# A minibinder for an archaeal DUF424 protein

Our target was a DUF424 domain-containing protein from Archaea. Its binding site was made largely of strands, including the one at its C-terminus, together with nearby loops and helices.

The target sequence: MYMKKYDTEGHVIVAVCDKNILGKKFREGKLVLKLDSSFYKGDEADETNVKEALLSATIANIAGEKAIACAVECGCIDPDAIIFIEDIPHAQMIRI

The starting binder, 91 residues long: QSDLEKLLKAVFMPSSDEEISLQIKFMEKVAAAVADKLRKPGTVTFKFSKNLTVTVVFTPRGRRVRLDITVTDKKGVSVSFKPLLIRNPNR

Structure prediction before any mutation:
């Protein structure tokens, strides 16, 4: 998995994605979203690192089957609230 | 790229420092709009920007709150998604 962690503006932001979705475009109706591979590339993380980061996060963005499985296992997302964009699962979390 | 597209990109998978800041601004406004209201289900609506209106339907289940967020632009195009909000036990 690729993971970016930011500690800024009073937040701990964790963005996690599966390696196999990096650089893909996602469509939501008329909207096209592109993952920038240069932003995430080189920031590899294993399941243990991902789960630890998600538990500390105030904001999280999770994309892909493996990343979503990690987030479900650590209780950072609701499986009923996972959304699919072109068959790719996505979820977001905020901790206040 | 429309304001709605920019916001959704930042919320779904940020890919720049600018998109990280946009995501923080959005999530802080959502949190602020619901923070005093999480004891029971409800709905709030606010303007995120001149071009974007946000409606949040929230359903608390203890410390976990299901959010159903709809963002609508001034042309009436809208997109919905369902973040999980987790409350700190001391808040």
């Amino acid at each position: 998995m690729y993971m970016k962690k930011y500690d800024t503006e009073g937040h701990v932001i964790v963005a996690v994605c599966d390696k196999n979705i990096l650089g893909k475009k996602f469509r939501e109706g008329k909207l096209v979203l592109k993952l920038d591979s240069s932003f995430y590339k080189g920031d590899e993380a294993d399941e243990t690192n991902v789960k630890e980061a998600l538990l500390s996060a105030t904001i999280a963005n999770i994309a892909g089957e493996k990343a979503i499985a990690c987030a479900v296992e650590c209780g950072c997302i609701d499986p009923d609230a996972i959304i699919f964009i072109e068959d790719i699962p996505h979820a977001q979390m905020i901790r206040i | 790229q429309s304001d709605l597209e920019k916001l959704l990109k930042a919320v779904f998978m940020p890919s720049s420092d600018e998109e990280i800041s946009l995501q923080i601004k959005f999530m802080e406004k959502v949190a602020a709009a619901v923070a005093d209201k999480l004891r029971k289900p409800g709905t709030v609506t606010f303007k995120f920007s001149k071009n974007l209106t946000v409606t949040v339907v929230f359903t608390p289940r203890g410390r976990r709150v299901r959010l159903d967020i709809t963002v609508t632009d001034k042309k009436g195009v809208s997109v919905s998604f369902k973040p999980l909000l987790i409350r700190n036990p001391n808040r």

At the outset, the binder's second helix lay against target Ile13, Ile59 and Ile94, while its fourth strand paired with the target backbone from Gln92 to Ile96. Each trial mutated the best binder so far, which we'll call the template. All the structures and binding outcomes here were computed, and none was measured in an experiment.

## Val11 to Leu

The Val11 to Leu variant looked like a better binder than the start in the prediction, and became the template. This first-helix position switched its backbone hydrogen bond from target Asn61 to Gln92, and binder Val79 gained contact with target Lys30 and Leu31. The benefit may have come from reseating the neighborhood.

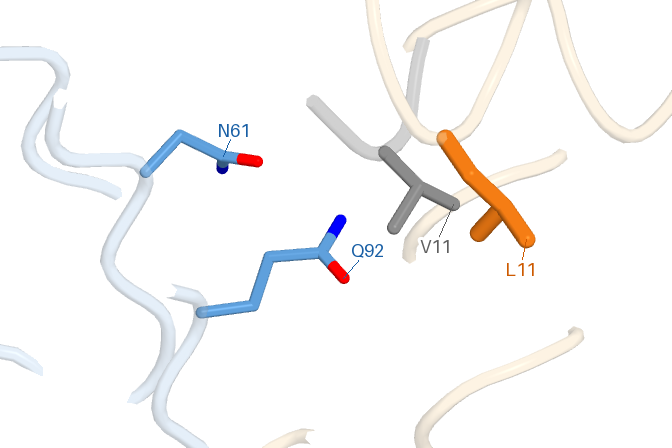
Val11 to Leu, with the old side chain in gray, the new one in orange, and target Asn61 and Gln92 in blue. Here and below, any dashes link polar atoms that lie close in one sampled model; only those that persist from model to model count as bonds in the text.

## Leu11 to Asp

With Leu11 to Asp, predicted association deteriorated sharply. Aspartate still hydrogen-bonded to target Gln92, but binder Phe12 lost its contact with that residue. One hydrogen bond probably could not repay the cost of drawing a charge out of water.

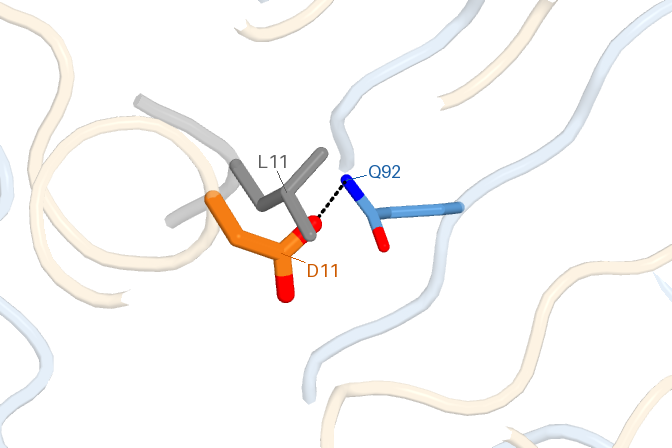
Leu11 to Asp beside target Gln92.

## Pro14 to Trp and Leu85 to Phe

For Pro14 to Trp with Leu85 to Phe, the computed verdict was strongly detrimental. Loop position 14 left target Phe39 for Ile13, Ala15 and Asn61. Strand position 85 traded target Ile94 and Ile96 for Asp78, Asp80 and Ala81, a less natural setting for a hydrophobic ring. Either mutation could have been responsible.

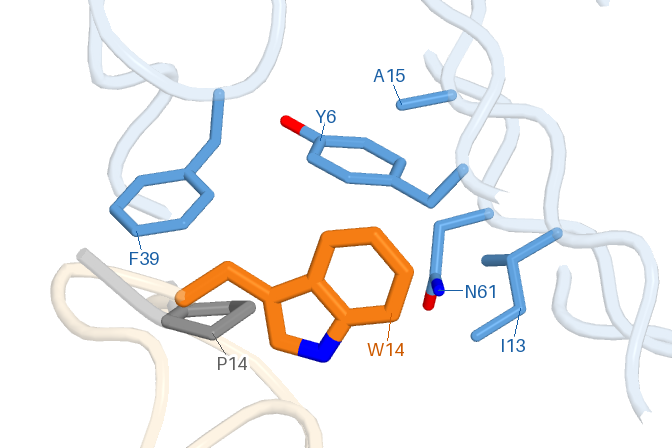
Pro14 to Trp with target Ile13, Ala15, Phe39 and Asn61.

## Val79 to Trp and Asn88 to Trp

The variant combining Val79 to Trp and Asn88 to Trp was predicted to bind worse than the template. Position 79, on the fourth strand, left target Lys30 and Leu31 for Glu28. Loop position 88 kept its backbone pairing with target Ile96 and added Ser56 and Arg95, but the new contacts apparently did not make up for what was displaced.

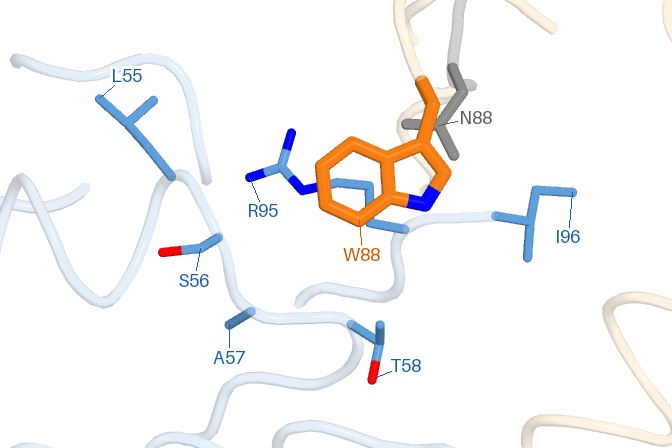
Asn88 to Trp near target Ser56, Arg95 and Ile96.

## Ala31 to Trp and Arg64 to Met

With Ala31 to Trp and Arg64 to Met, modelled association fell steeply. The second-helix tryptophan rested on target Ile96. On the third strand, methionine gave up arginine's hydrogen bond to the target Gly75 backbone and its salt bridge to Asp78. Those losses were a plausible cause, though the tryptophan's bulk could also have contributed.

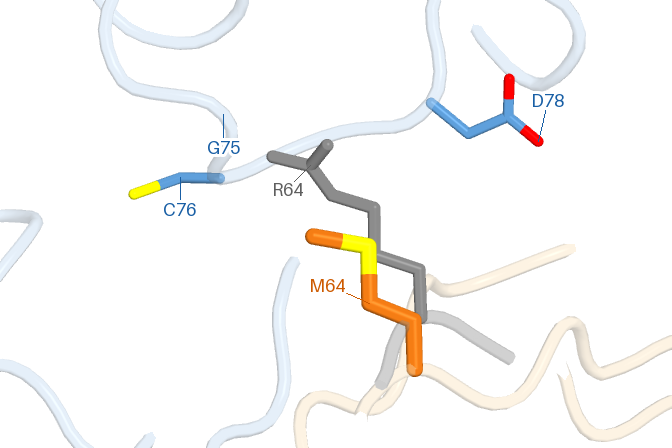
Arg64 to Met with target Gly75, Cys76 and Asp78.

## Gln23 to Met

Gln23 to Met came out as inconsequential for predicted binding, so glutamine stayed. This second-helix position exchanged a hydrogen bond to target Asn61 for packing against Ile13. One interaction may have roughly compensated for the other.

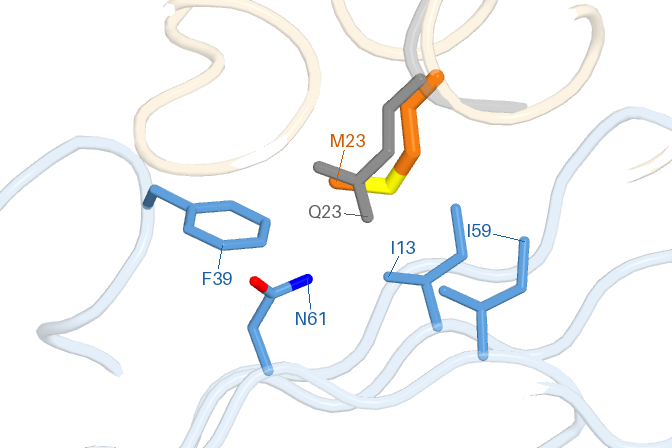
Gln23 to Met among target Ile13, Phe39, Ile59 and Asn61.

## Ile24 to Asn and Met27 to Glu

The variant with Ile24 to Asn and Met27 to Glu looked like a far worse binder in the prediction. It could not be placed reliably on the target. In the template, Ile24 had touched target Glu9, His11 and Ile13, and Met27 had covered target Ile59 and Ile94. The polar pair probably spoiled the second helix's hydrophobic face.

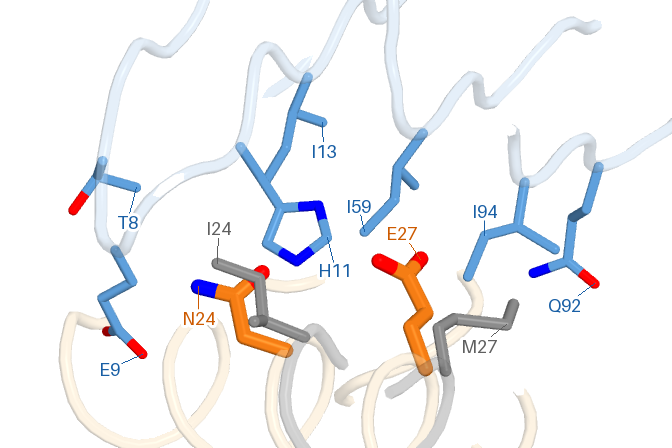
Ile24 to Asn and Met27 to Glu, laid onto the template's pose, near target Glu9, His11, Ile13, Ile59 and Ile94.

## Val79 to Ser

With Val79 to Ser, predicted association deteriorated. Valine had leaned on target Lys30 and Leu31, which the small, polar serine only grazed. As with the earlier tryptophan, packing on this patch was lost, suggesting that it suited a modest hydrophobic side chain.

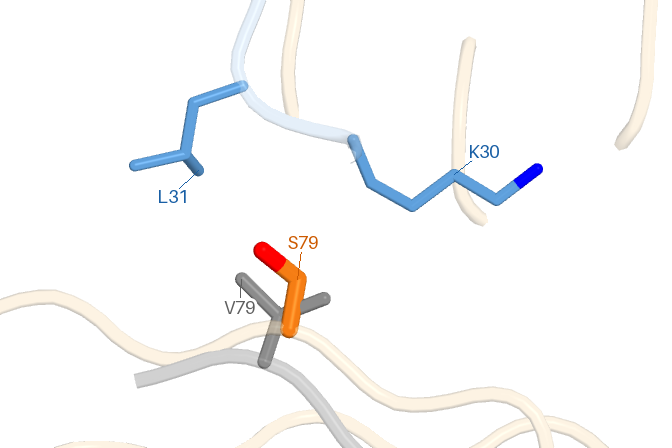
Val79 to Ser beside target Lys30 and Leu31.

## Arg91 to Gln

The computed verdict on Arg91 to Gln was neutral, and the template stood. The binder's terminal residue drew back from target Ile96, and binder Asn88 lost some contact there too. That peripheral packing seemed to matter little.

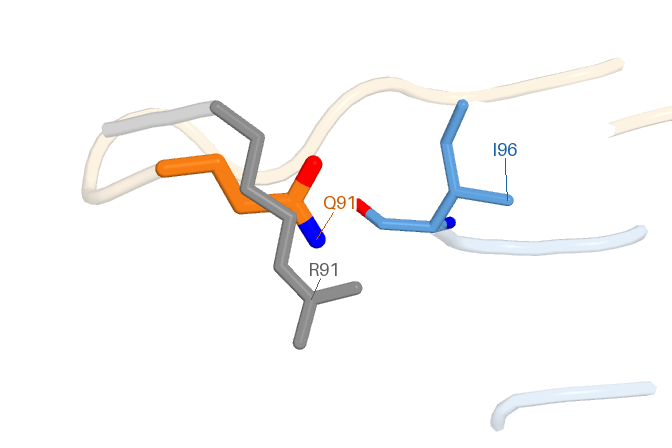
Arg91 to Gln next to target Ile96.

## Ile24 to Trp

As modelled, the Ile24 to Trp variant looked like a much worse binder. Tryptophan kept target His11 but left Glu9 and Ile13 for Thr58 and Ile59, while binder Ser21 lost its hydrogen bond to target Glu9. Hydrophobicity alone was apparently insufficient here, and the ring was probably too large for isoleucine's place.

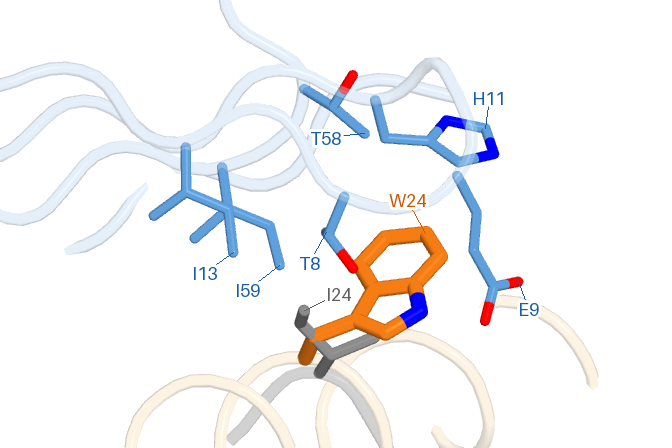
Ile24 to Trp with target Glu9, His11, Ile13, Thr58 and Ile59.

## Ile86 to Glu

With Ile86 to Glu, predicted association weakened greatly. This fourth-strand residue kept its backbone pairing and even gained a salt bridge to target Arg95, but it lost target Cys76 and Met93. The charge pair seemed a poor substitute for nonpolar packing.

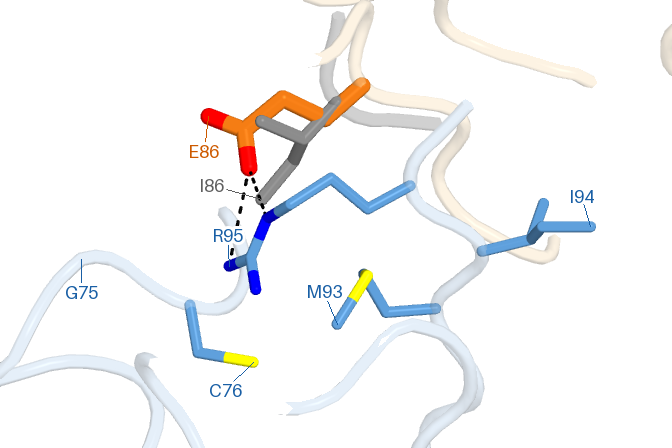
Ile86 to Glu among target Cys76, Met93 and Arg95.

## Ile86 to Asp

Ile86 to Asp was computed to be detrimental. Aspartate likewise formed a salt bridge to target Arg95 and let go of Cys76 and Met93, again pointing to a need for a hydrophobic side chain. The contacts did not explain why it cost less than glutamate.

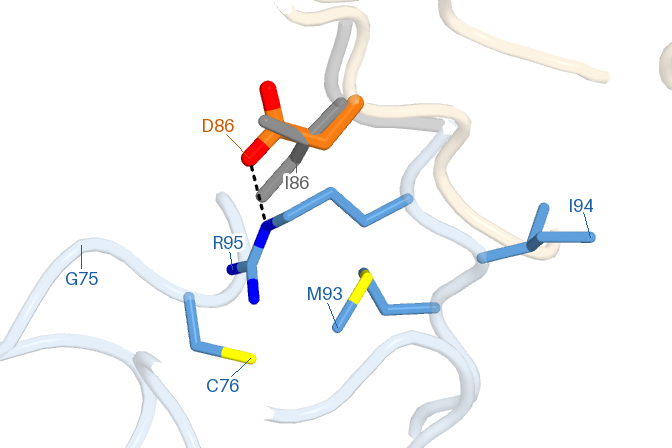
Ile86 to Asp among target Cys76, Met93 and Arg95.

## Glu28 to Gln and Arg91 to Asn

The variant carrying Glu28 to Gln and Arg91 to Asn was predicted to be a better binder, and both mutations joined Leu11 in the template. On the second helix, glutamine preserved the hydrogen bond and packing with target His11, while shedding a negative charge near target Glu9. Binder Asn91 replaced packing on target Ile96 with a hydrogen bond to its backbone. Either change might have helped, and the trial did not separate them.

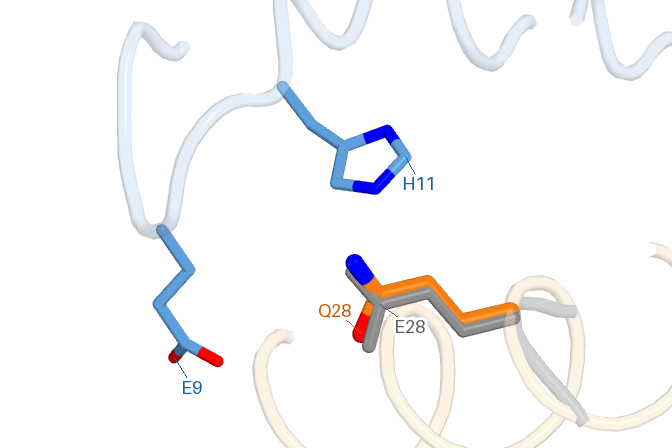
Glu28 to Gln beside target Glu9 and His11.

## Leu84 to Glu

With Leu84 to Glu, modelled association seemed to hold, and leucine was retained. Glutamate preserved the backbone pairing with target Gln92 and Ile94 and still touched Ile77, although binder Met27 lost contact with target Ile59 and Ile94. Position 84 perhaps contributed mainly through its backbone.

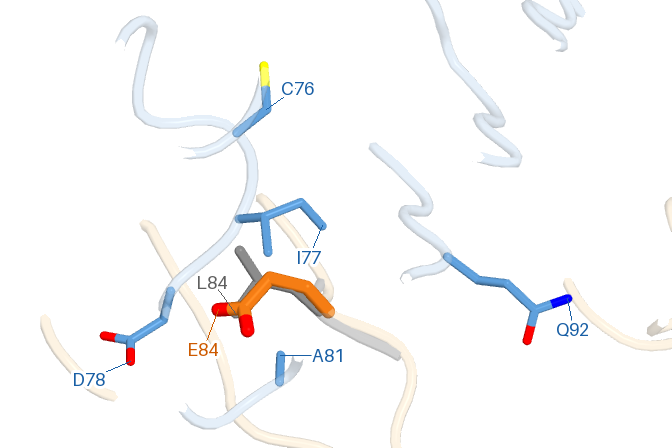
Leu84 to Glu near target Ile77, Asp78, Ala81 and Gln92.

## Gln23 to Asp

For Gln23 to Asp, the predicted effect was severely detrimental. Glutamine had hydrogen-bonded to target Asn61, but the variant gave no trustworthy arrangement to compare. Since methionine had been tolerated without that bond, the likelier problem was a short, charged side chain beside hydrophobic target residues.

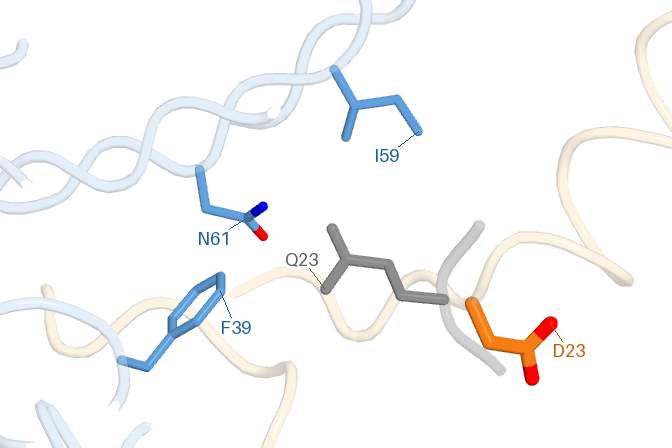
Gln23 to Asp, superimposed on the template's pose, with target Phe39, Ile59 and Asn61.

## Phe81 to Val

The Phe81 to Val variant looked like a far worse binder in the prediction. Both side chains only brushed target Gln92, so that contact explained little. However, binder Val79 lost target Lys30 and Leu31, and binder Lys82 lost target Ala81. The ring may have braced the fourth strand for its neighbors.

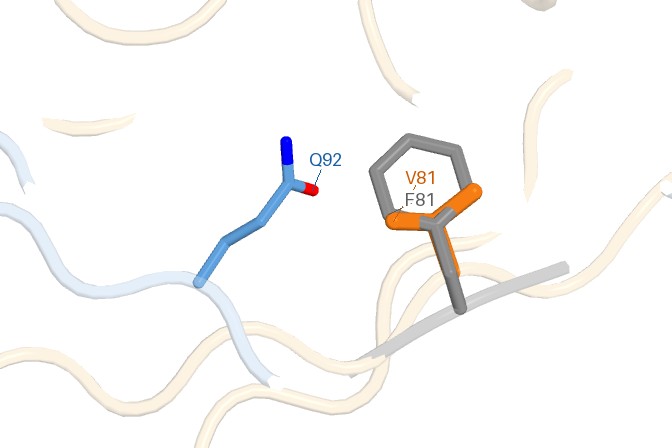
Phe81 to Val near target Gln92.

## Pro83 to Met

With Pro83 to Met, predicted association improved, and methionine entered the template. Both residues lay against target Gln92, but binder Lys82 now hydrogen-bonded to the target Ile82 backbone, and binder Phe12 and Arg66 gained packing on target Ile83 and Asp80, respectively. Proline restricts the backbone and lacks an amide hydrogen, so replacing it may have let the strand settle.

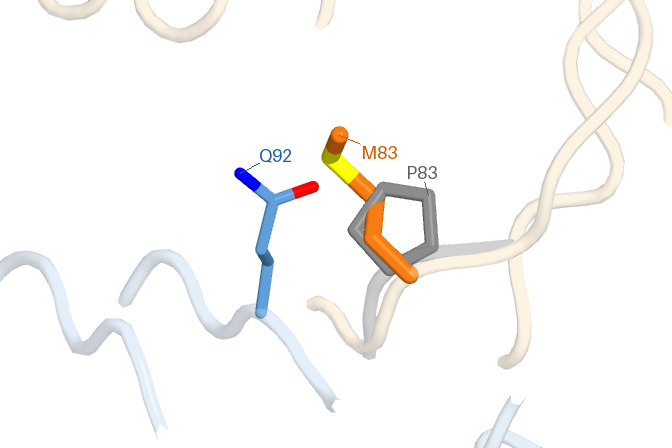
Pro83 to Met beside target Gln92.

## Arg64 to Lys

Arg64 to Lys was computed to be inconsequential, so arginine stayed. Lysine kept both the hydrogen bond to the target Gly75 backbone and the salt bridge to Asp78. Either long, positive side chain seemed able to do this job.

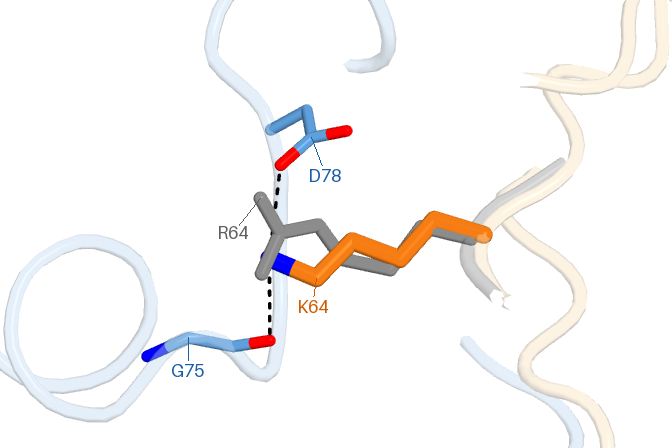
Arg64 to Lys with target Gly75 and Asp78.

## Met83 to Val

In the prediction, the Met83 to Val variant looked like neither a better nor a worse binder, and methionine remained. Valine, which favors strands, kept target Gln92 and added Met93, while binder Lys82 lost its bond to target Ile82. This suggested that the earlier gain owed more to removing proline than to methionine or that hydrogen bond.

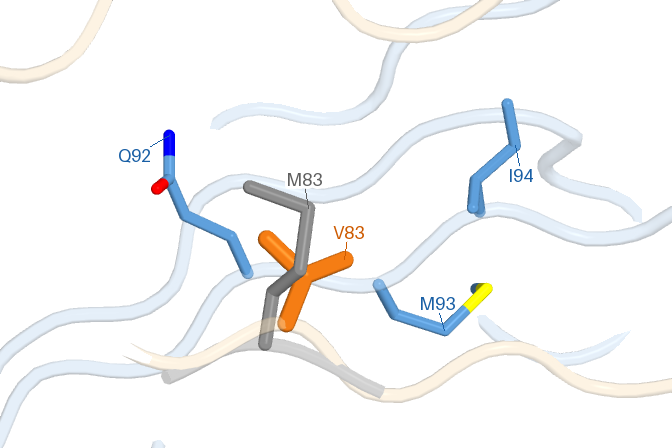
Met83 to Val near target Gln92, Met93 and Ile94.

## The resulting design

The best design carried Val11 to Leu, Glu28 to Gln, Pro83 to Met and Arg91 to Asn. It was predicted to bind far better than the start, and its interface was modelled with confidence.

Its sequence: QSDLEKLLKALFMPSSDEEISLQIKFMQKVAAAVADKLRKPGTVTFKFSKNLTVTVVFTPRGRRVRLDITVTDKKGVSVSFKMLLIRNPNN

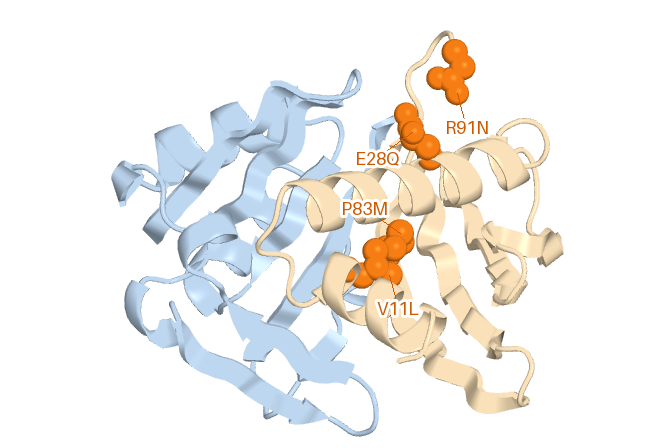
The whole final complex, with the target in pale blue, the binder in pale orange and the side chains that differ from the start as orange spheres.

So what did this target want from a binder? The predictions favored a strand paired with target Gln92 through Ile96, using the backbones of binder positions 84, 86 and 88. Along that binder strand, they preferred a compact hydrophobic residue at 79, phenylalanine over valine at 81, methionine or valine over proline at 83, and isoleucine at 86 to cover target Cys76 and Met93.

On the binder's helices, they favored leucine at 11, uncharged glutamine or methionine at 23, and isoleucine at 24. Glutamine at 28 and the terminal asparagine at 91 helped as a pair. A hydrophobic residue at 27 and a positive one at 64, facing target Asp78, also fitted the results, though each lost that character only in a double mutant.

What the predictions disfavored was negative charge at binder positions 11, 23 and 86, even though 84 tolerated it, and bulk that displaced existing packing, most clearly tryptophan at 24.